Mutating a nanobody against a Strongyloididae SAM domain-containing protein

Target sequence: MSRPYKINFHRPMCFWNANEVEAWLKIKKPKLALRYSGIFINNYVTGRVLVDLTEADLAEIGVNNHEERQELLVEIKKGRLTSDLDEMMKLKDI

Starting nanobody (VHH): QVQLQESGGGLVQAGGSLRLSCAASGGTINDYSMAWFRQAPGKAREFAAGILRGGSGTDYEDSVKGRFTISRDNAKNTMYLQMNSLKPEDTAVYYCAAHPVPLRRYLGKLELYDYWGKGTQVTVSS

The predicted pose of the binder on its target:
């Protein structure tokens, strides 16, 4: 609880590589990761792609269930907010 | 990893045709979405045509639609741009580029392309 948004990868979400995106998904949504982490890797979903994904994009790469697409989009939005907060905390440490 | 080399540029009169080739080595083109960008002197590099990874999905800039056709030959590991009804405004250096993301709306996003050819000059005389 106290540090779920602490920097795991030492940079903002939009700069993550595909392996960091996969690691994040496995941590945040293990059940979705079991189904979709391979799809994310195979479609080269890096952080810069991840933060820009739409529901249509998720369907295009193979996330065919509407509710799962929405769940992923919510997690992406939460991760962006956590990343932004972590960035602000780094600036305060300077 | 993938290295790209353009060929087929040259001087052509308005109304003529050219076919550009983008030969790849160090990787297979079917693993990439690929595109042609062009840059006229003093202007920004702009999207002309793109083809999705793994399939035949394509997209074109409005100014070339109907005149340019992008294609690929996986056996030759080469992407092509057939350019018909050429205009002086098509004069530019044409670059081929690749990235692995298979999303149509990303075909024109120059900043996502990690691999680039050195370019080939196309000059269309009036």

The site is a mostly helical patch of the target running from Asn42 to Ile61. It offers polar groups at Asn42 and Asn43, nonpolar surface at Tyr44, Val49, Leu53 and Ile61, a positive charge at Arg48, and negative charges at Asp52, Asp57 and Glu60. The nanobody meets it mainly through CDR3, with Arg53 reaching in from CDR2. Numbering is sequential along each chain, rather than by an antibody scheme.

All structures and mutation effects here are computed, not measured. Each variant is made from, and compared with, the working design, meaning the best sequence up to that point.

1. Mutating tyrosine 106 to tryptophan in CDR3 produces about the same predicted binding as the starting design. Tyr106 lies against the target's Val49 and Asp52 and hydrogen-bonds to Asp52. Tryptophan gives up that bond but also reaches Leu53 and Asp57, while the binder's Leu112 loses a backbone hydrogen bond to the target's Arg48. Gains and losses may cancel, and tyrosine stays.

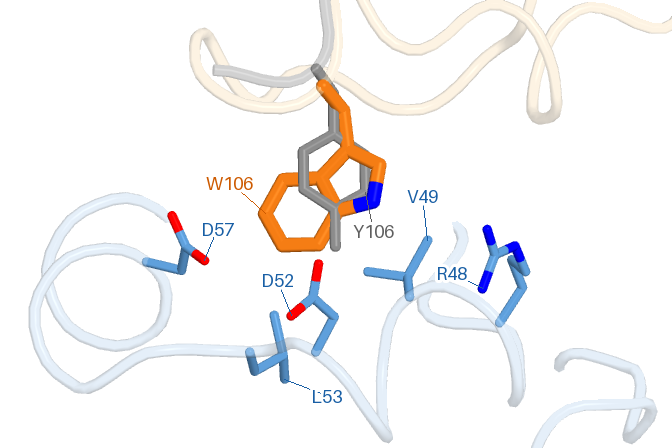
Tyrosine 106 to tryptophan near the target's Val49, Asp52 and Leu53, with the old side chain gray, the new one orange and target residues blue. Only one of the repeated predictions is pictured each time, with dashes for its possible hydrogen bonds; the text goes by what most predictions agree on, which may be fewer bonds.

2. The arginine 105 to lysine form is predicted to grip the target less tightly. In CDR3, Arg105 makes salt bridges with the target's Asp52 and Asp57, rests against Asp57 and hydrogen-bonds to the Asp52 backbone. The lysine variant has no reliable placement. Charge alone seems insufficient, perhaps because arginine's broad guanidinium group can engage more partners at once.

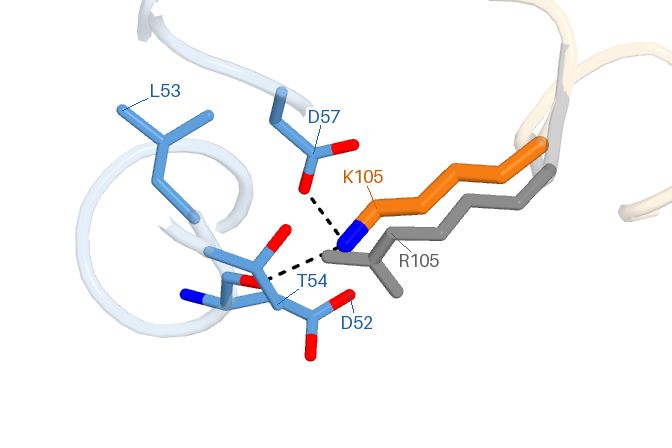
Arginine 105 to lysine beside the target's Asp52 and Asp57.

3. Carrying tyrosine 106 to glycine, the binder is expected to attach less firmly. Glycine removes both the ring covering the target's Val49 and the hydroxyl bonded to Asp52, and it makes the loop more flexible. Any of these could contribute, since the resulting complex is too uncertain to inspect.

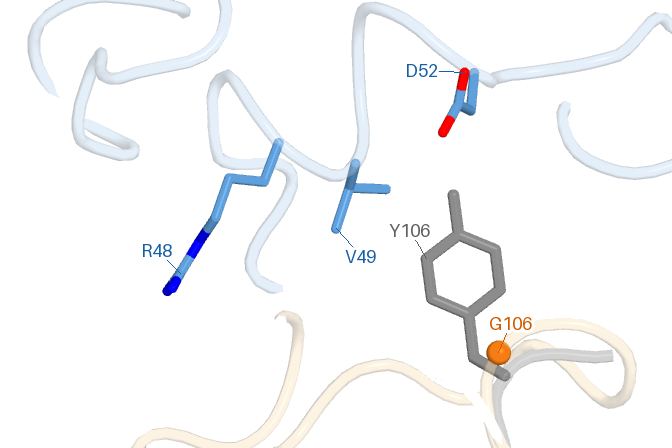
Tyrosine 106 to glycine near the target's Arg48, Val49 and Asp52.

4. In the leucine 103 to alanine variant, the modelled interaction is weaker than in the working design. Leu103, in CDR3, nestles against the target's Asp57, Glu60 and Ile61. The variant's position is unresolved, but a methyl group is probably too small to fill that space.

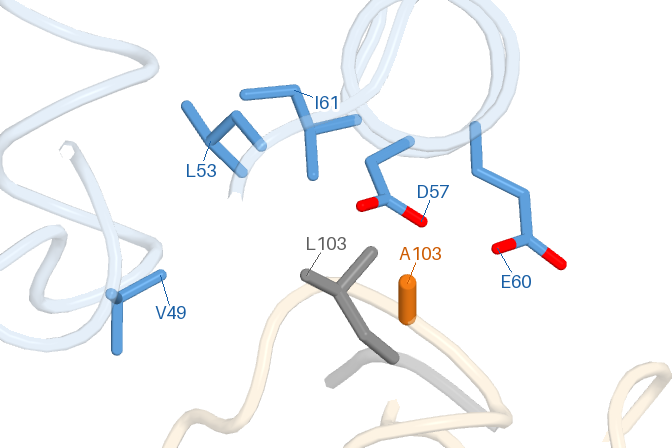
Leucine 103 to alanine near the target's Asp57, Glu60 and Ile61.

5. The affinity prediction for tyrosine 106 to asparagine is a decline. Asparagine can donate hydrogen bonds, but it is short and polar, a poor substitute for a ring over the target's Val49. No dependable structure emerges, though together with glycine this suggests that the position needs nonpolar bulk.

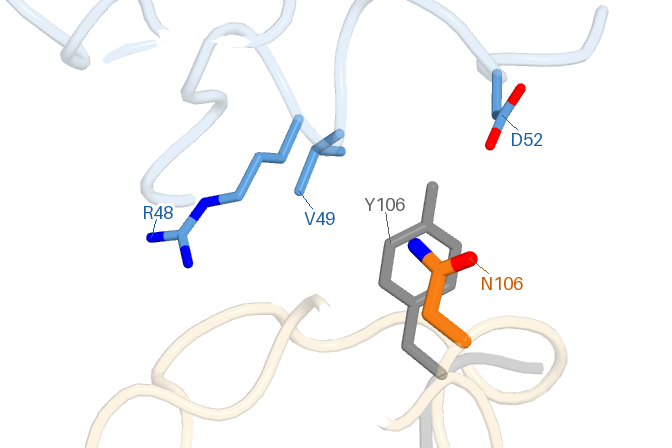
Asparagine in place of tyrosine 106, with the target's Val49 and Asp52.

6. Changing arginine 105 to proline gives looser predicted binding. Proline has no charge to offer the target's Asp52 and Asp57, and it constrains the loop backbone. With the binding geometry uncertain, those effects cannot be separated.

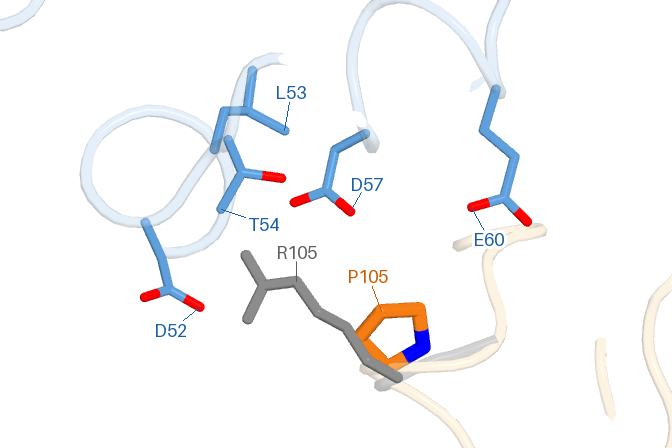
Arginine 105 to proline, laid onto the earlier design's pose, near the target's Asp52 and Asp57.

7. The leucine 103 to arginine form has a weaker computed grip. A positive charge might look attractive beside the target's Asp57 and Glu60, but leucine also contacts the nonpolar Ile61. The variant finds no convincing fit, and a long, charged side chain may simply not suit this spot.

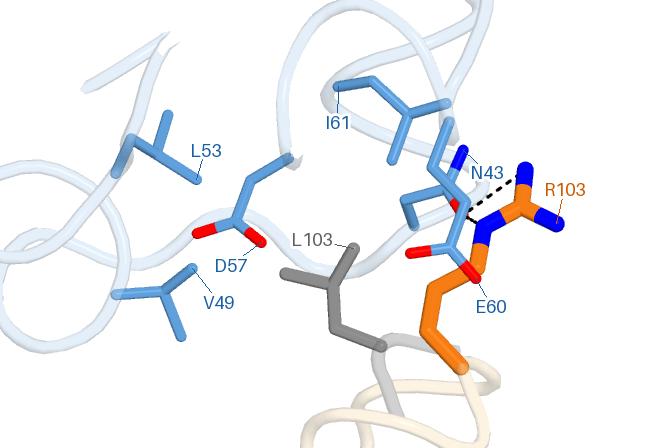
Leucine 103 to arginine among the target's Asp57, Glu60 and Ile61.

8. With leucine 103 to isoleucine, the binder is predicted to attach more firmly. Isoleucine keeps the contacts with the target's Asp57 and Ile61 but drops Glu60, and the binder's Leu112 loses its backbone bond to Arg48. Those losses do not explain a gain, although branching nearer the backbone may fit better or steady the loop. Ile103 joins the working design.

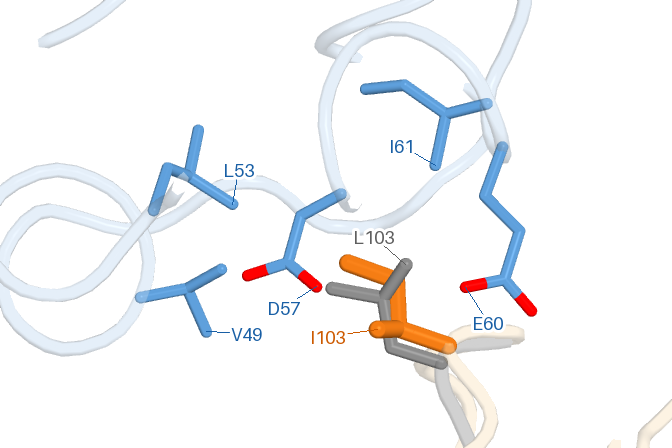
Leucine 103 to isoleucine beside the target's Asp57 and Ile61.

9. In the arginine 105 to leucine variant, the predicted interaction is far weaker than in the working design. Leucine can supply neither the salt bridges to the target's Asp52 and Asp57 nor a side-chain hydrogen bond. The complex is poorly defined, as might be expected from putting hydrocarbon between carboxylates.

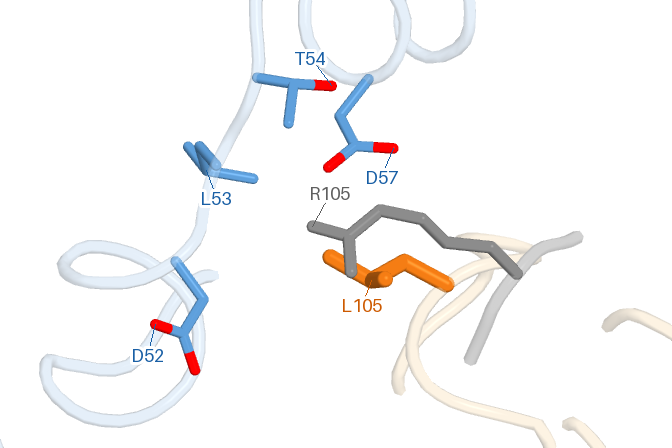
Arginine 105 to leucine near the target's Asp52, Leu53 and Asp57.

10. For lysine 109 to leucine, predicted affinity falls steeply. Lys109, further along CDR3, forms a salt bridge with the target's Asp52, which leucine cannot do. The lost charge is a plausible cause, but without a trustworthy structure for the variant, a disturbed loop is also possible.

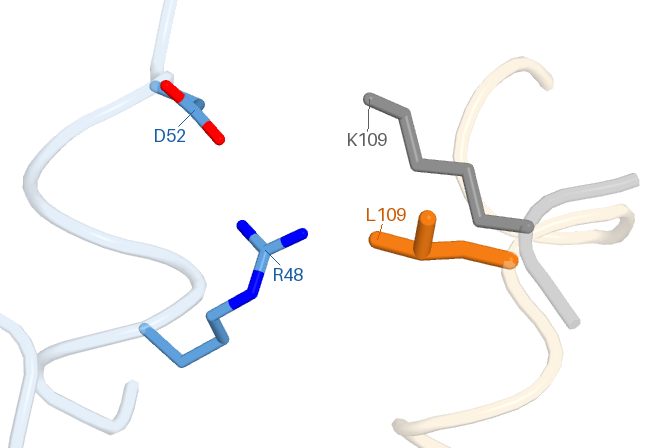
Lysine 109 to leucine near the target's Arg48 and Asp52.

11. Replacing proline 102 with leucine in CDR3 loosens predicted binding. Proline sits against the target's Asn43, whereas leucine makes no lasting contact. The binder's His99 picks up the target's Tyr44, and Val101 picks up Asn42 and Asn43. However, the binder's Arg53 loses its bond to Asn42, Tyr106 stops resting on Asp52, and the Lys109 salt bridge disappears. The interface seems to shift unfavorably.

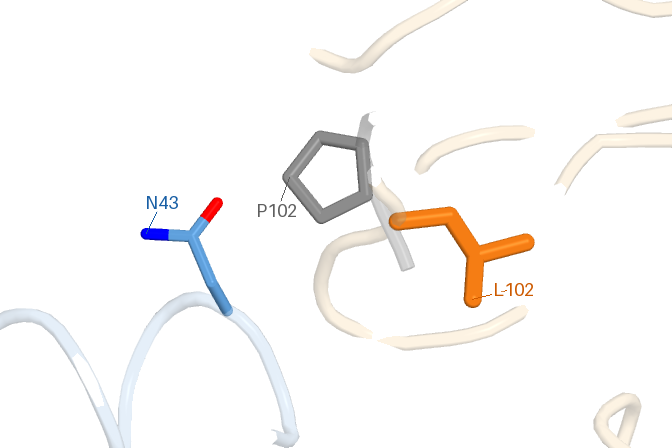
Proline 102 to leucine beside the target's Asn43.

12. The arginine 104 to tyrosine form is expected to grip about as tightly as the working design. This CDR3 residue hydrogen-bonds to the target's Glu60 through its backbone, and tyrosine does the same, which probably explains the tolerance. Arginine stays.

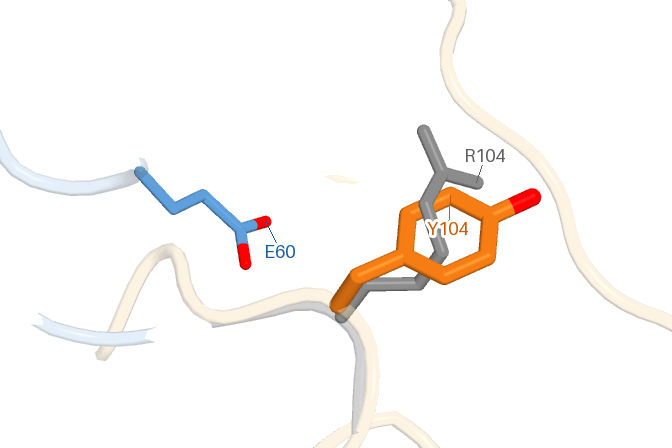
Arginine 104 to tyrosine beside the target's Glu60.

13. Carrying proline 102 to asparagine, the binder is predicted to attach far more firmly. Asparagine keeps the contact with the target's Asn43 and adds both backbone-to-backbone and side-chain hydrogen bonding to it. The binder's Val101 gains Val49, while Arg105 and Tyr106 sit less snugly on Asp57 and Asp52, respectively. Since leucine did not help, the gain likely comes from polar pairing rather than just removing proline. Asn102 is carried forward.

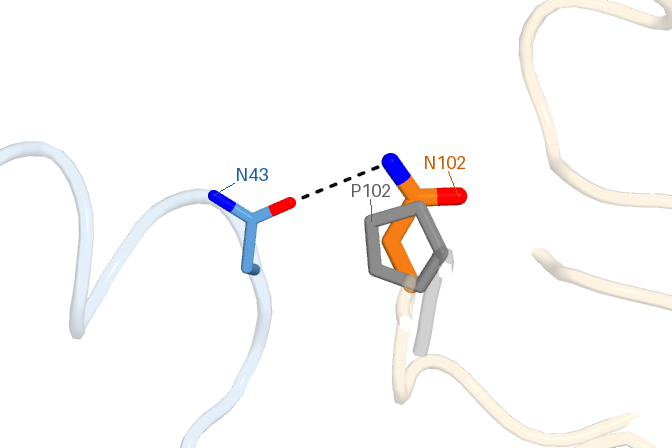
Proline 102 to asparagine next to the target's Asn43.

14. In the arginine 105 to tyrosine variant, the computed interaction is much weaker. Tyrosine only grazes the target's Asp57, with the salt bridges and the bond to the Asp52 backbone gone. A large side chain with a hydrogen-bond donor apparently cannot replace arginine's combination of charge and shape.

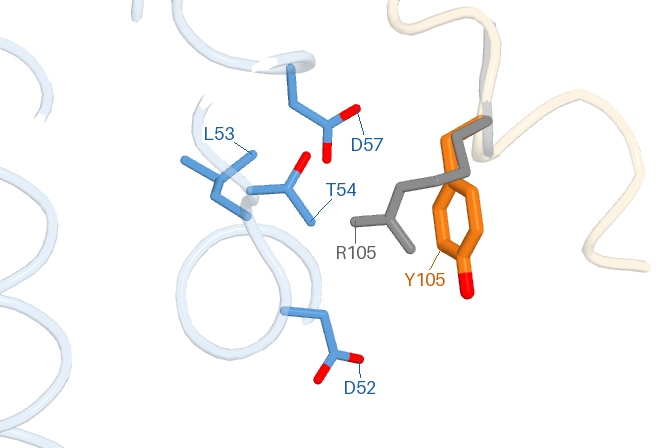
Arginine 105 to tyrosine near the target's Asp52 and Asp57.

15. The affinity prediction for arginine 53 to asparagine, in CDR2, shows no real change. The binder's Arg53 hydrogen-bonds to the backbone of the target's Asn42, while the shorter asparagine holds no consistent contact. Elsewhere, the binder's Tyr106 settles back against Asp52. Either that compensates or the lost bond matters little, and arginine stays.

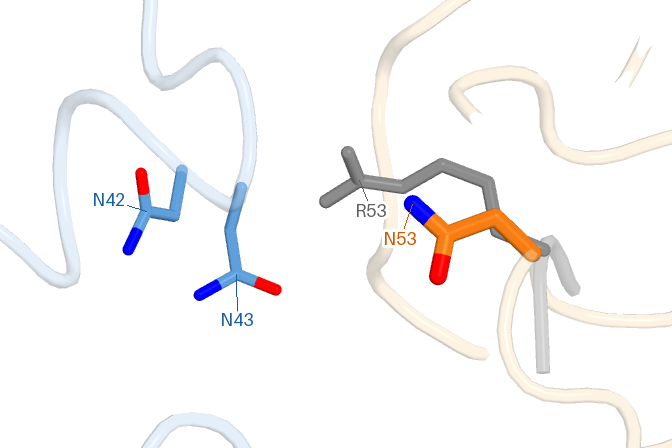
Arginine 53 to asparagine near the target's Asn42 and Asn43.

16. Mutating tyrosine 106 to phenylalanine produces tighter predicted binding. In the working design, tyrosine rests on the target's Val49 and hydrogen-bonds to its backbone and to Asp52. Phenylalanine gives up those bonds and lies against Val49, Asp52 and Leu53. With tryptophan tolerated and glycine and asparagine disfavored, the ring appears to matter more than the hydroxyl. Phe106 enters the working design.

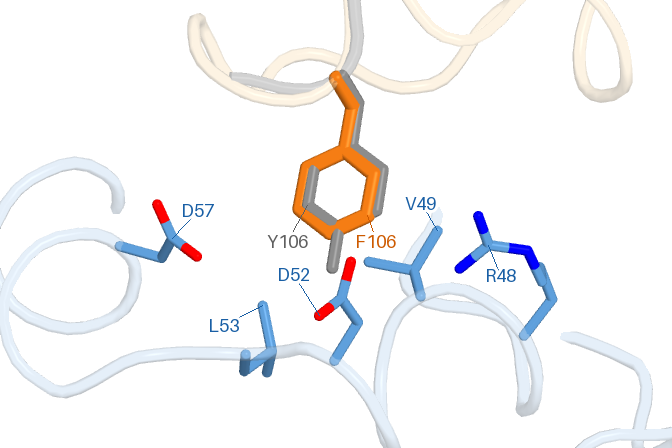
Tyrosine 106 to phenylalanine among the target's Val49, Asp52 and Leu53.

17. The arginine 53 to lysine form has about the same modelled grip. Lysine preserves the hydrogen bond to the backbone of the target's Asn42. Asparagine did about as well without that bond, so this CDR2 position looks permissive. The mutation is not kept.

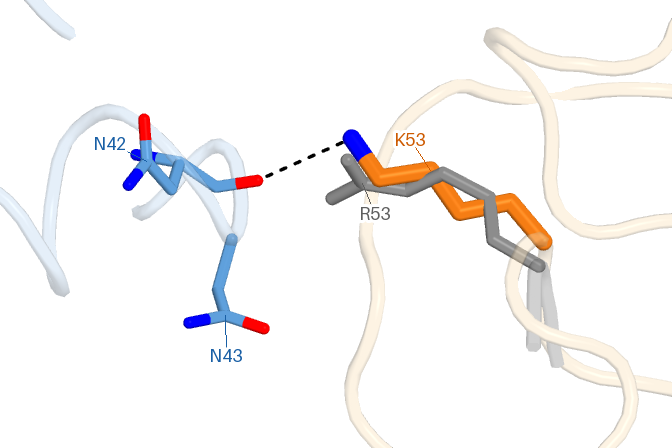
Lysine in place of arginine 53, with the target's Asn42 and Asn43.

18. With valine 101 to isoleucine in CDR3, the binder is expected to attach about as firmly. Both side chains contact the target's Tyr44 and Val49. The binder's Leu112 gains contact with Arg48 while Phe106 loses the target's Leu53, so the extra carbon seems to bring only a trade. Valine stays.

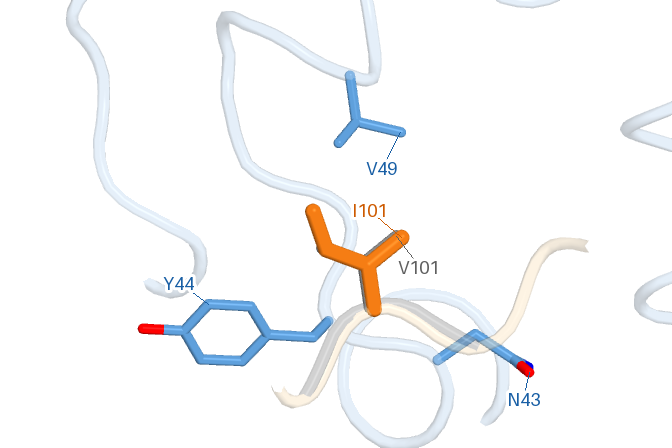
Valine 101 to isoleucine beside the target's Tyr44 and Val49.

The best design overall combines proline 102 to asparagine, leucine 103 to isoleucine and tyrosine 106 to phenylalanine. It has a confidently modelled interface and is predicted to bind far better than the start.

Final sequence: QVQLQESGGGLVQAGGSLRLSCAASGGTINDYSMAWFRQAPGKAREFAAGILRGGSGTDYEDSVKGRFTISRDNAKNTMYLQMNSLKPEDTAVYYCAAHPVNIRRFLGKLELYDYWGKGTQVTVSS

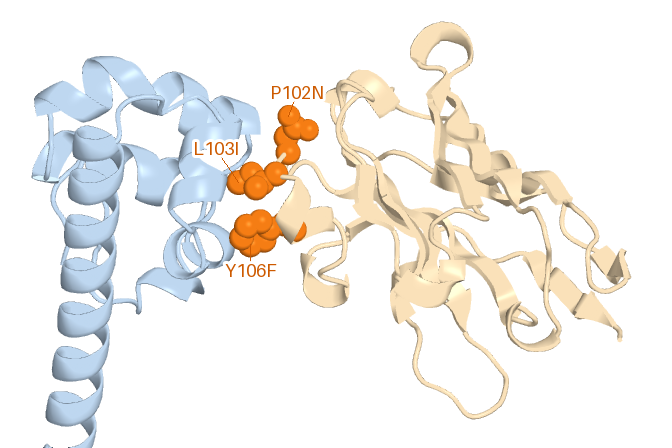
The whole final complex, with the target pale blue, the binder pale orange and the side chains that differ from the start as orange spheres.

For this target, the predictions favor a CDR3 that matches each part of the site closely. They prefer asparagine at binder position 102, hydrogen-bonding to the target's Asn43, and a branched hydrophobe at 103, with isoleucine the best tried against Asp57 and Ile61. Position 105 calls for arginine spanning Asp52 and Asp57. Position 106 calls for an aromatic ring, preferably phenylalanine, over the target's Val49 and Leu53. The binder's Pro100 and Val101 add nonpolar cover for Tyr44.

Lysine is also worth keeping at binder position 109, though the reason is unclear. In the final model it no longer pairs with Asp52 and sits near the like-charged target Arg48, which forms a salt bridge with the binder's Glu111. Binder positions 53, 101 and 104 tolerate the substitutions tried.

The predictions argue against leucine at 102 or 109, alanine or arginine at 103, small side chains at 106, and every replacement tried for Arg105, even lysine.